# Fitting a nanobody to a DUF4926 domain

A surface that mixes oily and polar groups poses a chemical problem: burying the former is favorable, but the latter lose their water and need new partners. The site on this target, a DUF4926 domain-containing protein from Comamonadaceae, was such a surface, with aliphatic and aromatic side chains lying among amides and carboxylates.

Target sequence: MISTMPDWAKGVKLGDYLTVQQEFLTRGGEQGQVVLVNEEGAGIDFFCDVNGNPKGLPSIEFWEWGEIIPV

Starting nanobody: DVQLVESGGGLVQAGGSLRLSCAASGFTFSIFNMYWGRQAPGKGREWVSGINSNGNSTAYASSVKGRFTISRDNAKNTLYLQMNNLKPEDTALYYCARVGASSSGYDITYYWGQGTQVTVSS

Predicted structure:
């Protein structure tokens, strides 16, 4: 079954922060800034978390809505 | 439209200093992380420095740490790079960047300006 964009995600705007769900080994629990929004997910810049704690120079990845949650 | 206009480049002797500026328009500057990147002739692009939206967090490539300082003035929509103790290997086109999306909305891209040339002579 193909999922649609969840209702909570319809309010997501560029510049908001989202969290990768814990079960994902590569980025589980990491926060990043939304730089792209589409029907399937968000492009996320993992430069720093919502509080400004840095993780290094830019690493931008696309994550599907089922993989990410609000901060 | 998103616009980024770099300035402040030039020819400088090794050991010298330059301050680059990036004037931003067409978006809410204060909510985005901003970056400086550079590209030397015949080489790949590399990230130089980044700063978060309110300016309280910065990061640097190891090759420039301790010599370069990124800053921003959100009231003036301007990003800065203070470059001290310049070396010939710093010679490059320097550009500021904001992350963005392609016109289709499906590809992650960067908005960047035309760049400003920095040439460091020995």
């Amino acid at each position: 079954m193909i999922s649609t964009m969840p209702d909570w995600a319809k309010g997501v705007k560029l510049g908001d922060y989202l969290t990768v769900q814990q079960e994902f080994l590569t980025r589980g629990g990491e926060q990043g800034q939304v730089v792209l929004v589409n029907e399937e997910g968000a492009g996320i810049d993992f430069f720093c978390d919502v509080n400004g704690n840095p993780k290094g120079l830019p690493s931008i990845e696309f994550w599907e809505w089922g993989e990410i949650i609000p901060v | 439209d998103v616009q980024l206009v770099e300035s402040g480049g030039g020819l400088v002797q090794a050991g010298g200093s330059l301050r680059l500026s990036c004037a931003a328009s067409g978006f809410t500057f204060s909510i985005f992380n901003m970056y400086w990147g550079r590209q030397a002739p015949g080489k790949g692009r590399e990230w130089v420095s980044g700063i978060n939206s309110n300016g309280n967090s910065t990061a640097y490539a190891s090759s420039v740490k301790g010599r370069f300082t990124i800053s921003r003035d959100n009231a003036k929509n301007t990003l800065y790079l203070q470059m001290n103790n310049l070396k010939p290997e710093d010679t490059a086109l320097y550009y500021c960047a904001r992350v963005g999306a392609s016109s289709s909305g499906y590809d992650i891209t960067y908005y960047w300006g035309q760049g400003t040339q920095v040439t460091v002579s020995s």

All structures and binding outcomes were computed predictions, and none was measured. Residues are numbered sequentially along each chain, without an antibody numbering scheme, and CDR1 to CDR3 are the nanobody's variable loops. Each trial began from the parent sequence, meaning the best design so far, and only improvements were carried forward.

## 1. I108V

Computationally, the binder carrying I108V bound comparably to the parent sequence. The replacement shortened a CDR3 side chain by one carbon. Neither version had a reliable placement on the target, so contacts could not be compared.

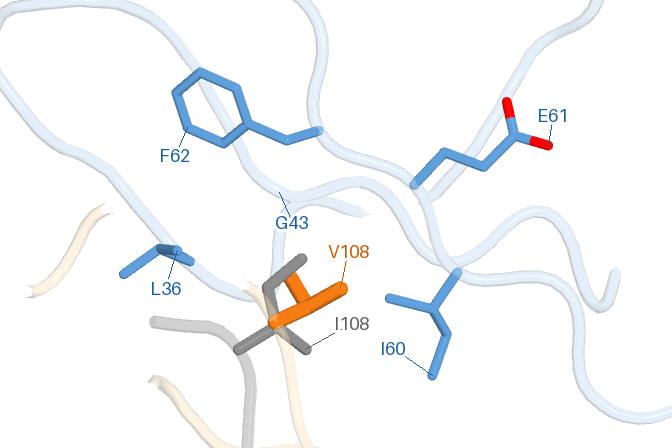
I108V, with the old side chain gray, the new one orange, and target residues L36, G43, I60, E61 and F62 blue. Here and below, any dashes link polar atoms that lie close in one sampled model; a bond that most other predictions lack is treated as absent in the text.

## 2. N33D

The effect of N33D was to reduce predicted binding. This CDR1 replacement added a negative charge with little change in shape. Carboxylates are costly to bury, but with neither binder confidently positioned, that explanation remained conjecture.

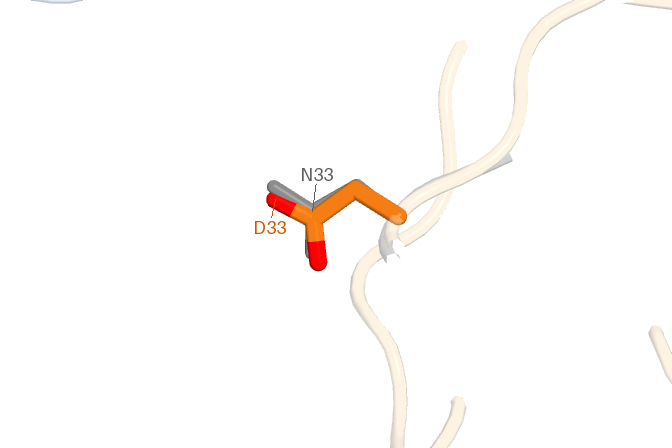
N33D, with the old binder laid onto the new pose and no target residue near enough to draw.

## 3. Y106R

Swapped into the parent sequence, Y106R did not appreciably alter predicted binding. Exchanging an aromatic ring in CDR3 for a flexible cation left the binder's placement unresolved, and tyrosine stayed.

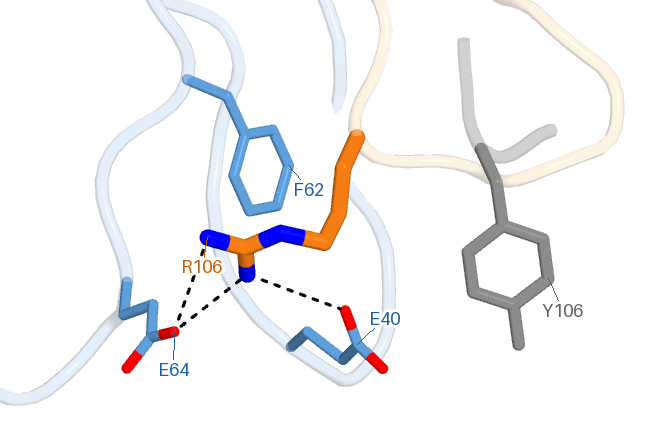
Y106R near target E40, F62 and E64, with the old binder laid onto the new pose.

## 4. A101P

For A101P, the prediction was an improvement on the parent sequence. A credible complex appeared for the first time, with the new CDR3 proline resting against target L14. Proline offers a nonpolar ring and restricts the backbone, so it may have both suited the leucine and steadied the loop. The replacement was kept.

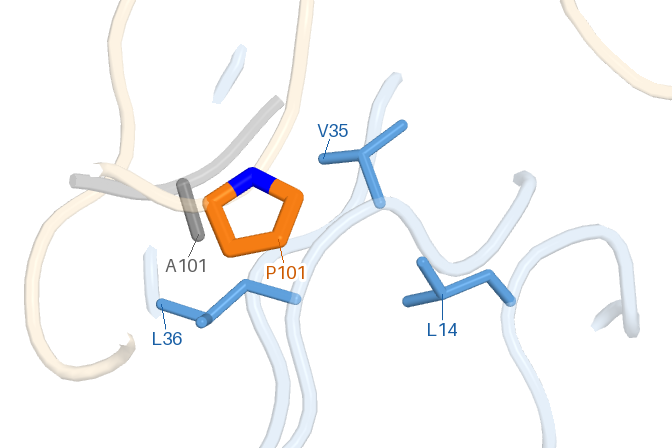
A101P beside target L14, V35 and L36.

## 5. P101R

P101R was evaluated next, and its predicted effect on binding was strongly unfavorable. The proline had met target L14, whereas the arginine variant could not be placed reliably. Alanine had also left the placement uncertain, suggesting that proline's rigidity mattered. A long cation was probably also a poor match for this aliphatic patch.

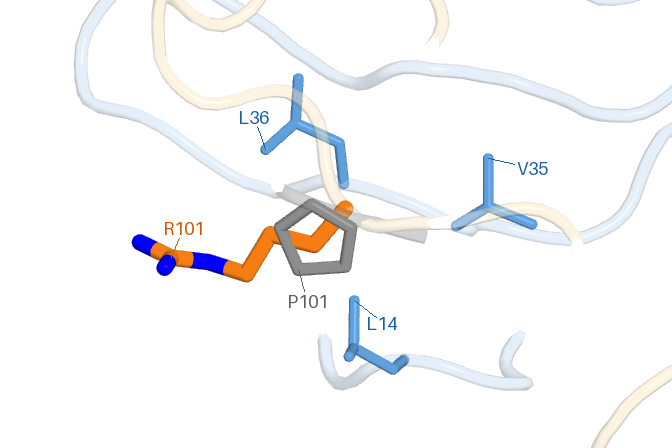
P101R laid onto the earlier design's pose, with target L14, V35 and L36.

## 6. Y106Q

Y106Q, placed in the parent sequence, seemed inconsequential for modelled binding. Tyrosine and glutamine alike only grazed target L36 and N38. Together with the arginine trial, this suggested that little depended on the ring, and the parent stood.

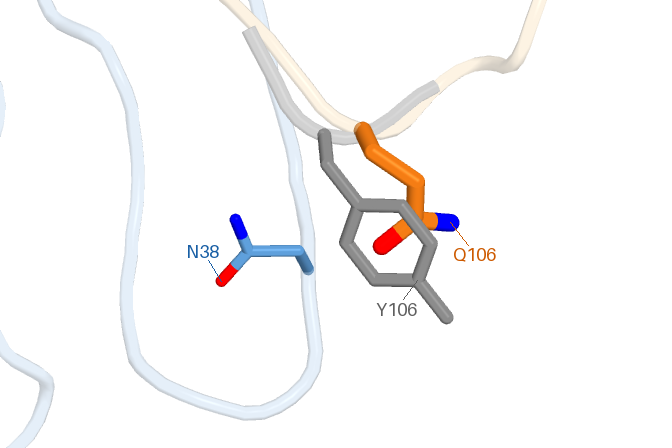
Y106Q beside target N38.

## 7. S57G

Computationally, the binder carrying S57G bound more favorably than the parent sequence, and glycine was kept. The CDR2 serine had lain against target G52 and hydrogen-bonded to its backbone, while glycine merely brushed target F47, C48 and G52. Elsewhere, binder I31 gained contact with target L14, and binder A59 lost contact with target L57.

Giving up a hydrogen bond need not be costly when water can replace it. Glycine's small size or backbone freedom may have let the binder settle better, although the contacts alone did not explain the gain.

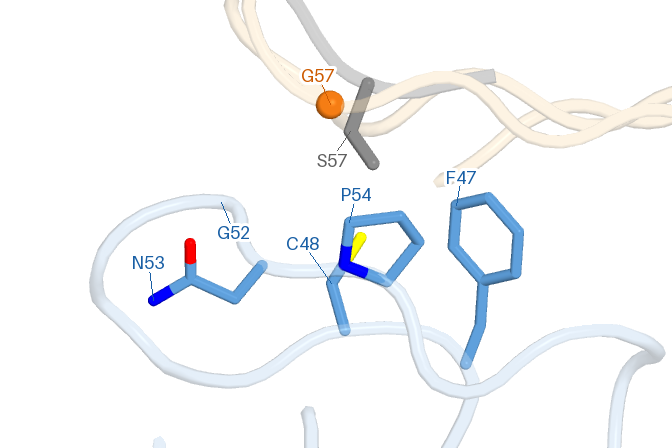
S57G beside target F47, C48, G52, N53 and P54.

## 8. Y110P

What Y110P did was reduce predicted binding. The CDR3 tyrosine had leaned on target I60, and the variant lacked a dependable binding geometry. Proline removed both a broad ring and a backbone NH, so either lost packing or a distorted backbone could have been responsible.

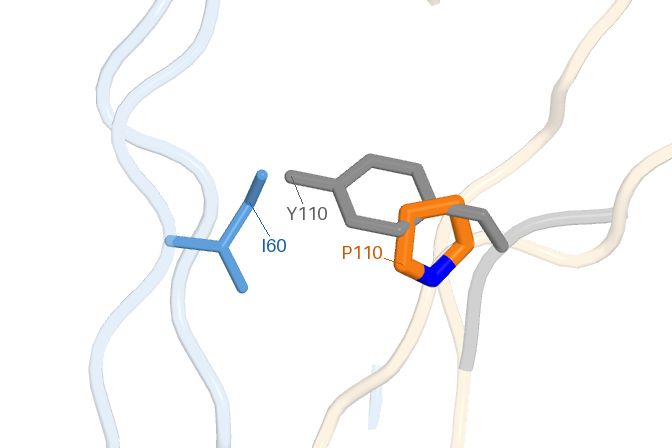
Y110P beside target I60.

## 9. A59V

Introduced into the parent sequence, A59V impaired predicted binding. The CDR2 alanine had contacted target F47. Valine kept that partner and reached target P54, G56 and L57 as well, but binder I31 lost its contact with target L14. The extra bulk may have shifted the binder, gaining local contact at the expense of overall fit.

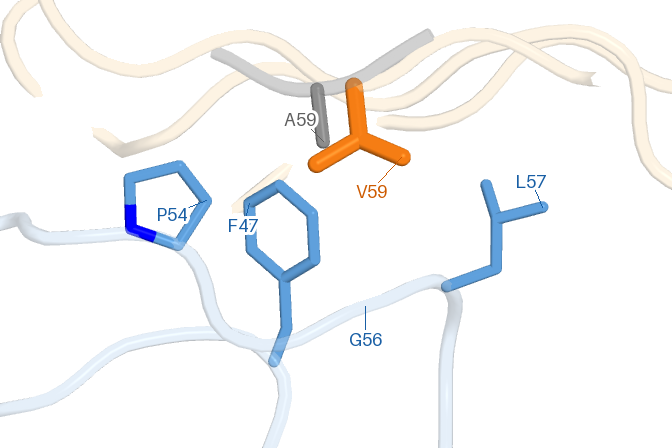
A59V beside target F47, P54, G56 and L57.

## 10. G100A

For G100A, the prediction was a large regression from the parent sequence. The CDR3 glycine had made only glancing contact with target V35, yet adding a methyl group left no convincing complex. Perhaps there was no room for a side chain, or the loop needed backbone angles that alanine disfavors.

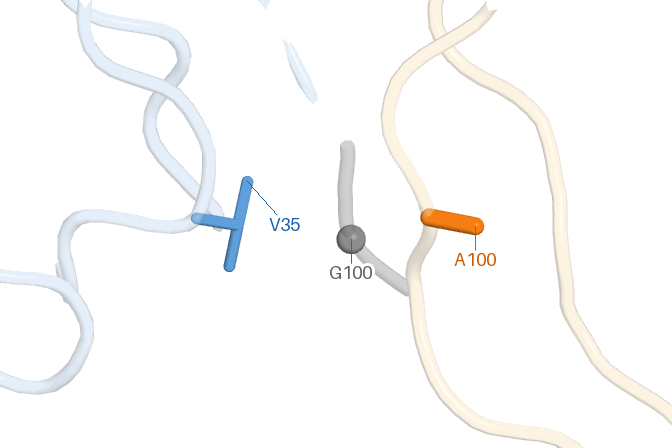
G100A beside target V35.

## 11. I31L, Y35F and N56H

I31L, Y35F and N56H were evaluated together, and the computed verdict was unfavorable. In CDR1, I31 had touched target L14 and formed a backbone hydrogen bond to target Q33. Binder Y35 had hydrogen-bonded to target D45 while resting against target F47 and P58. In CDR2, N56 had only skimmed target N51 and G52.

The variant could not be positioned with confidence. Phenylalanine lacks the hydroxyl that partnered the target's carboxylate, which offered a plausible cause, but the three effects could not be separated.

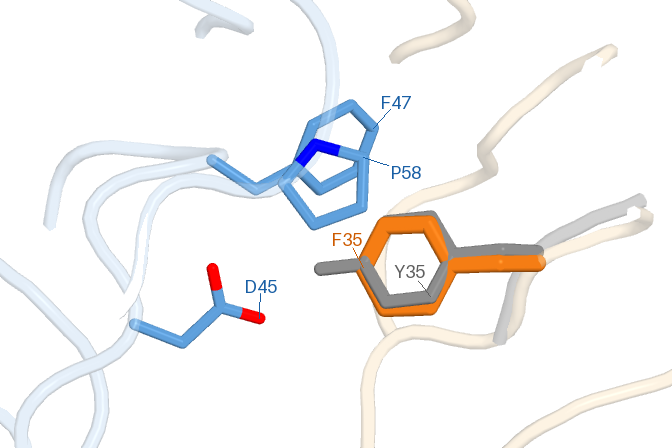
Y35F beside target D45, F47 and P58.

## 12. N33F, S102D and I108V

N33F, S102D and I108V, placed together in the parent sequence, seemed favorable to predicted binding, and all were kept. The CDR1 asparagine had contacted only target F47, whereas phenylalanine spread across target Y17, Q33, D45, F47 and C48. In CDR3, position 102 had no persistent partner before or after, and V108 retained target L36 and I60 but lost target G43. Binder S53 gained a hydrogen bond to target Q33, while binder I31 parted from target L14.

An aromatic ring filling a partly aromatic site was the likeliest explanation, especially as I108V alone had been neutral in the starting design. However, no trial isolated N33F.

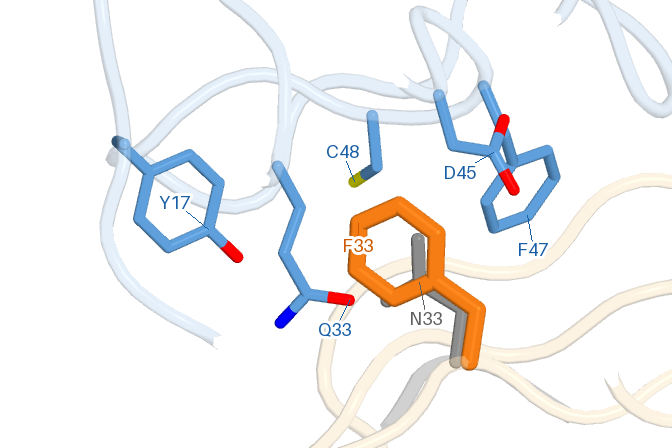
N33F among target Y17, Q33, D45, F47 and C48.

## 13. V99P

Computationally, the binder carrying V99P bound more favorably than the parent sequence, and it became the new parent. The CDR3 proline preserved valine's contacts with target V35 and I60 and added target D45. Binder F32 now met target V35, and binder V108 reached target G43 and E61, although binder P101 left target L14. These scattered changes suggested that a second proline, flanking binder G100, had reshaped the loop and adjusted how the binder sat.

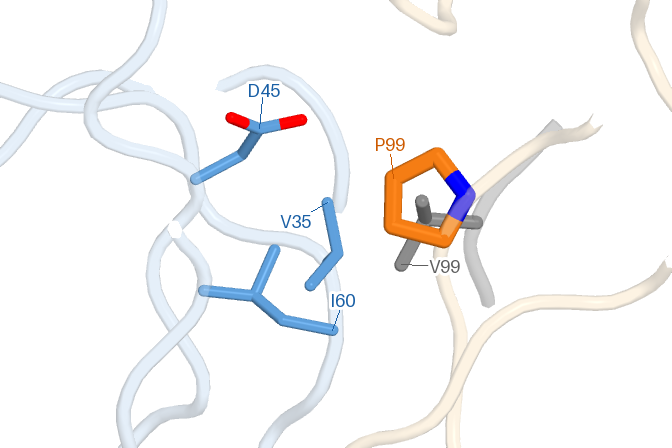
V99P beside target V35, D45 and I60.

## 14. F33Y, Y35K and D107L

The joint effect of F33Y, Y35K and D107L was to reduce predicted binding sharply. No trustworthy placement remained. Tyrosine added a hydroxyl where binder F33 had fitted among target Y17, D45, F47 and their neighbors. Lysine might have paired with target D45, but it lacked the ring that binder Y35 had laid against target F47 and P58. In CDR3, D107 had only brushed target L36 and F62. Disruption of the CDR1 aromatic pair seemed likely, though no single replacement could be blamed.

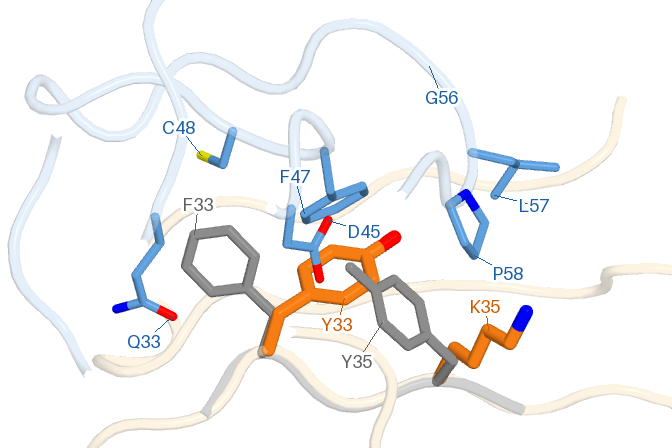
F33Y and Y35K laid onto the earlier design's pose, with target residues including Q33, D45, F47 and P58.

## 15. F32V, I51W and V108S

Swapped into the parent sequence, F32V, I51W and V108S severely impaired modelled binding. The arrangement of the complex became uncertain. Binder F32 had covered target V35, and binder V108 had met target L36, G43, I60 and E61, so both replacements removed nonpolar surface from the interface. Tryptophan added bulk in CDR2, where I51 had scarcely reached target F47. Any of the three could have contributed.

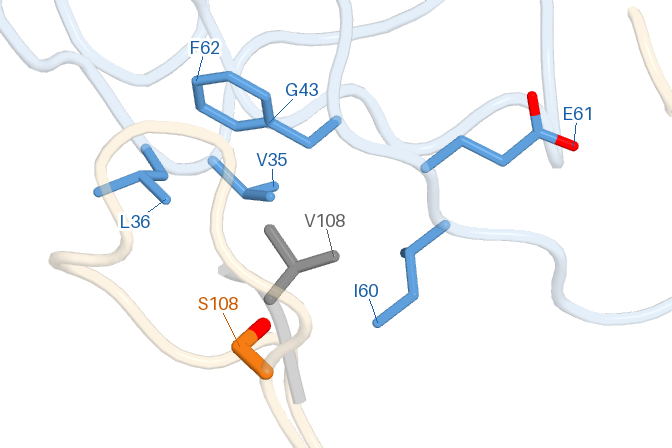
V108S laid onto the earlier design's pose, with target residues including L36, G43, I60 and E61.

## 16. N52D

For N52D, the prediction was a steep regression from the parent sequence. Both versions of this CDR2 residue lay against target C48, so the contacts did not explain the loss. Because the two side chains are similar in shape, the cost of partly burying a negative charge was a reasonable inference.

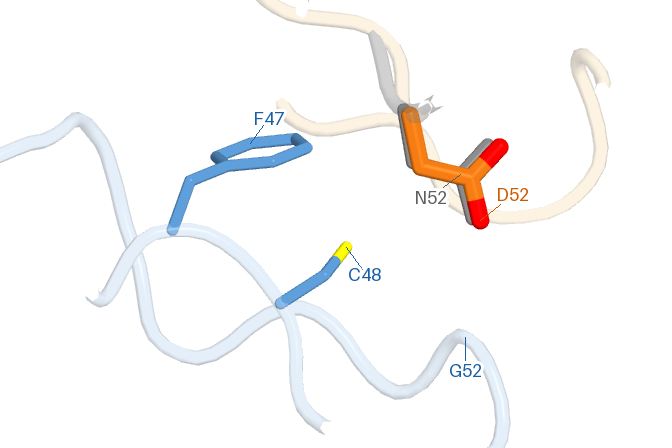
N52D beside target F47, C48 and G52.

## 17. G57Y

G57Y was evaluated for its effect on binding, and the prediction was unfavorable. Glycine had lightly touched target F47, G52 and P54. Tyrosine pressed against target F47, C48 and P54 and hydrogen-bonded to the backbone of target G56.

Elsewhere, binder F32 moved from target V35 to target L14, binder P101 regained that leucine, and the backbone of binder F33 hydrogen-bonded to target Q33. Binder S53 lost its bond to that glutamine, and binder P99 lost contact with target D45. Since glycine had outperformed both serine and tyrosine, a side chain here probably hindered the best overall fit.

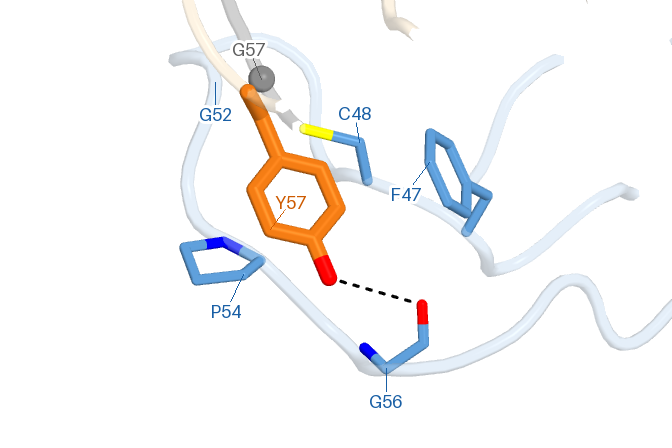
G57Y beside target F47, C48, G52, P54 and G56.

## 18. S103D

S103D, placed in the parent sequence, seemed inconsequential for predicted binding and was not kept. Neither version of this CDR3 residue had lasting contact with the target, so the added charge probably remained in water.

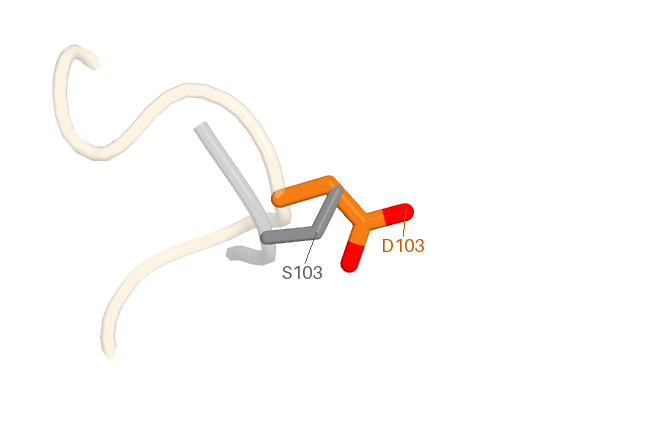
S103D, with no target residue near enough to draw.

## The final design

The best design emerged from trial 13 and carried N33F, S57G, V99P, A101P, S102D and I108V. Its predicted binding was far better than that of the starting nanobody, although confidence in the modelled interface was moderate.

Final sequence: DVQLVESGGGLVQAGGSLRLSCAASGFTFSIFFMYWGRQAPGKGREWVSGINSNGNGTAYASSVKGRFTISRDNAKNTLYLQMNNLKPEDTALYYCARPGPDSSGYDVTYYWGQGTQVTVSS

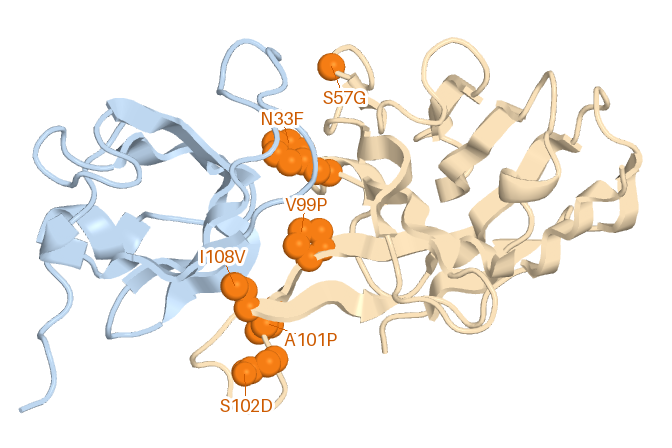
The final complex, with the target pale blue, the binder pale orange, and side chains that differ from the start as orange spheres.

## What this target wants from a binder

The predictions favored an aromatic CDR1: F32 against target V35, F33 in the site around target Y17 and F47, and Y35 supplying both a ring and a hydroxyl partner for target D45. These preferences rested on contacts and combined replacements. In CDR3, they favored a proline–glycine–proline segment at 99–101 over target V35 and L36, with nonpolar V108 and aromatic Y110 against target I60.

In CDR2, the models preferred neutral N52 and small residues at 57 and 59. Framework W47 lay against target L57 and P58. Binder S53 and the backbone of binder I31 hydrogen-bonded to target Q33, as did the backbone of binder G105 to target N38.

The predictions argued against aspartate at binder positions 33 and 52, added bulk at 57, 59 and 100, arginine at 101 and proline at 110, while positions 103 and 106 tolerated the replacements tried. Larger side chains that made more local contacts did not necessarily improve predicted binding.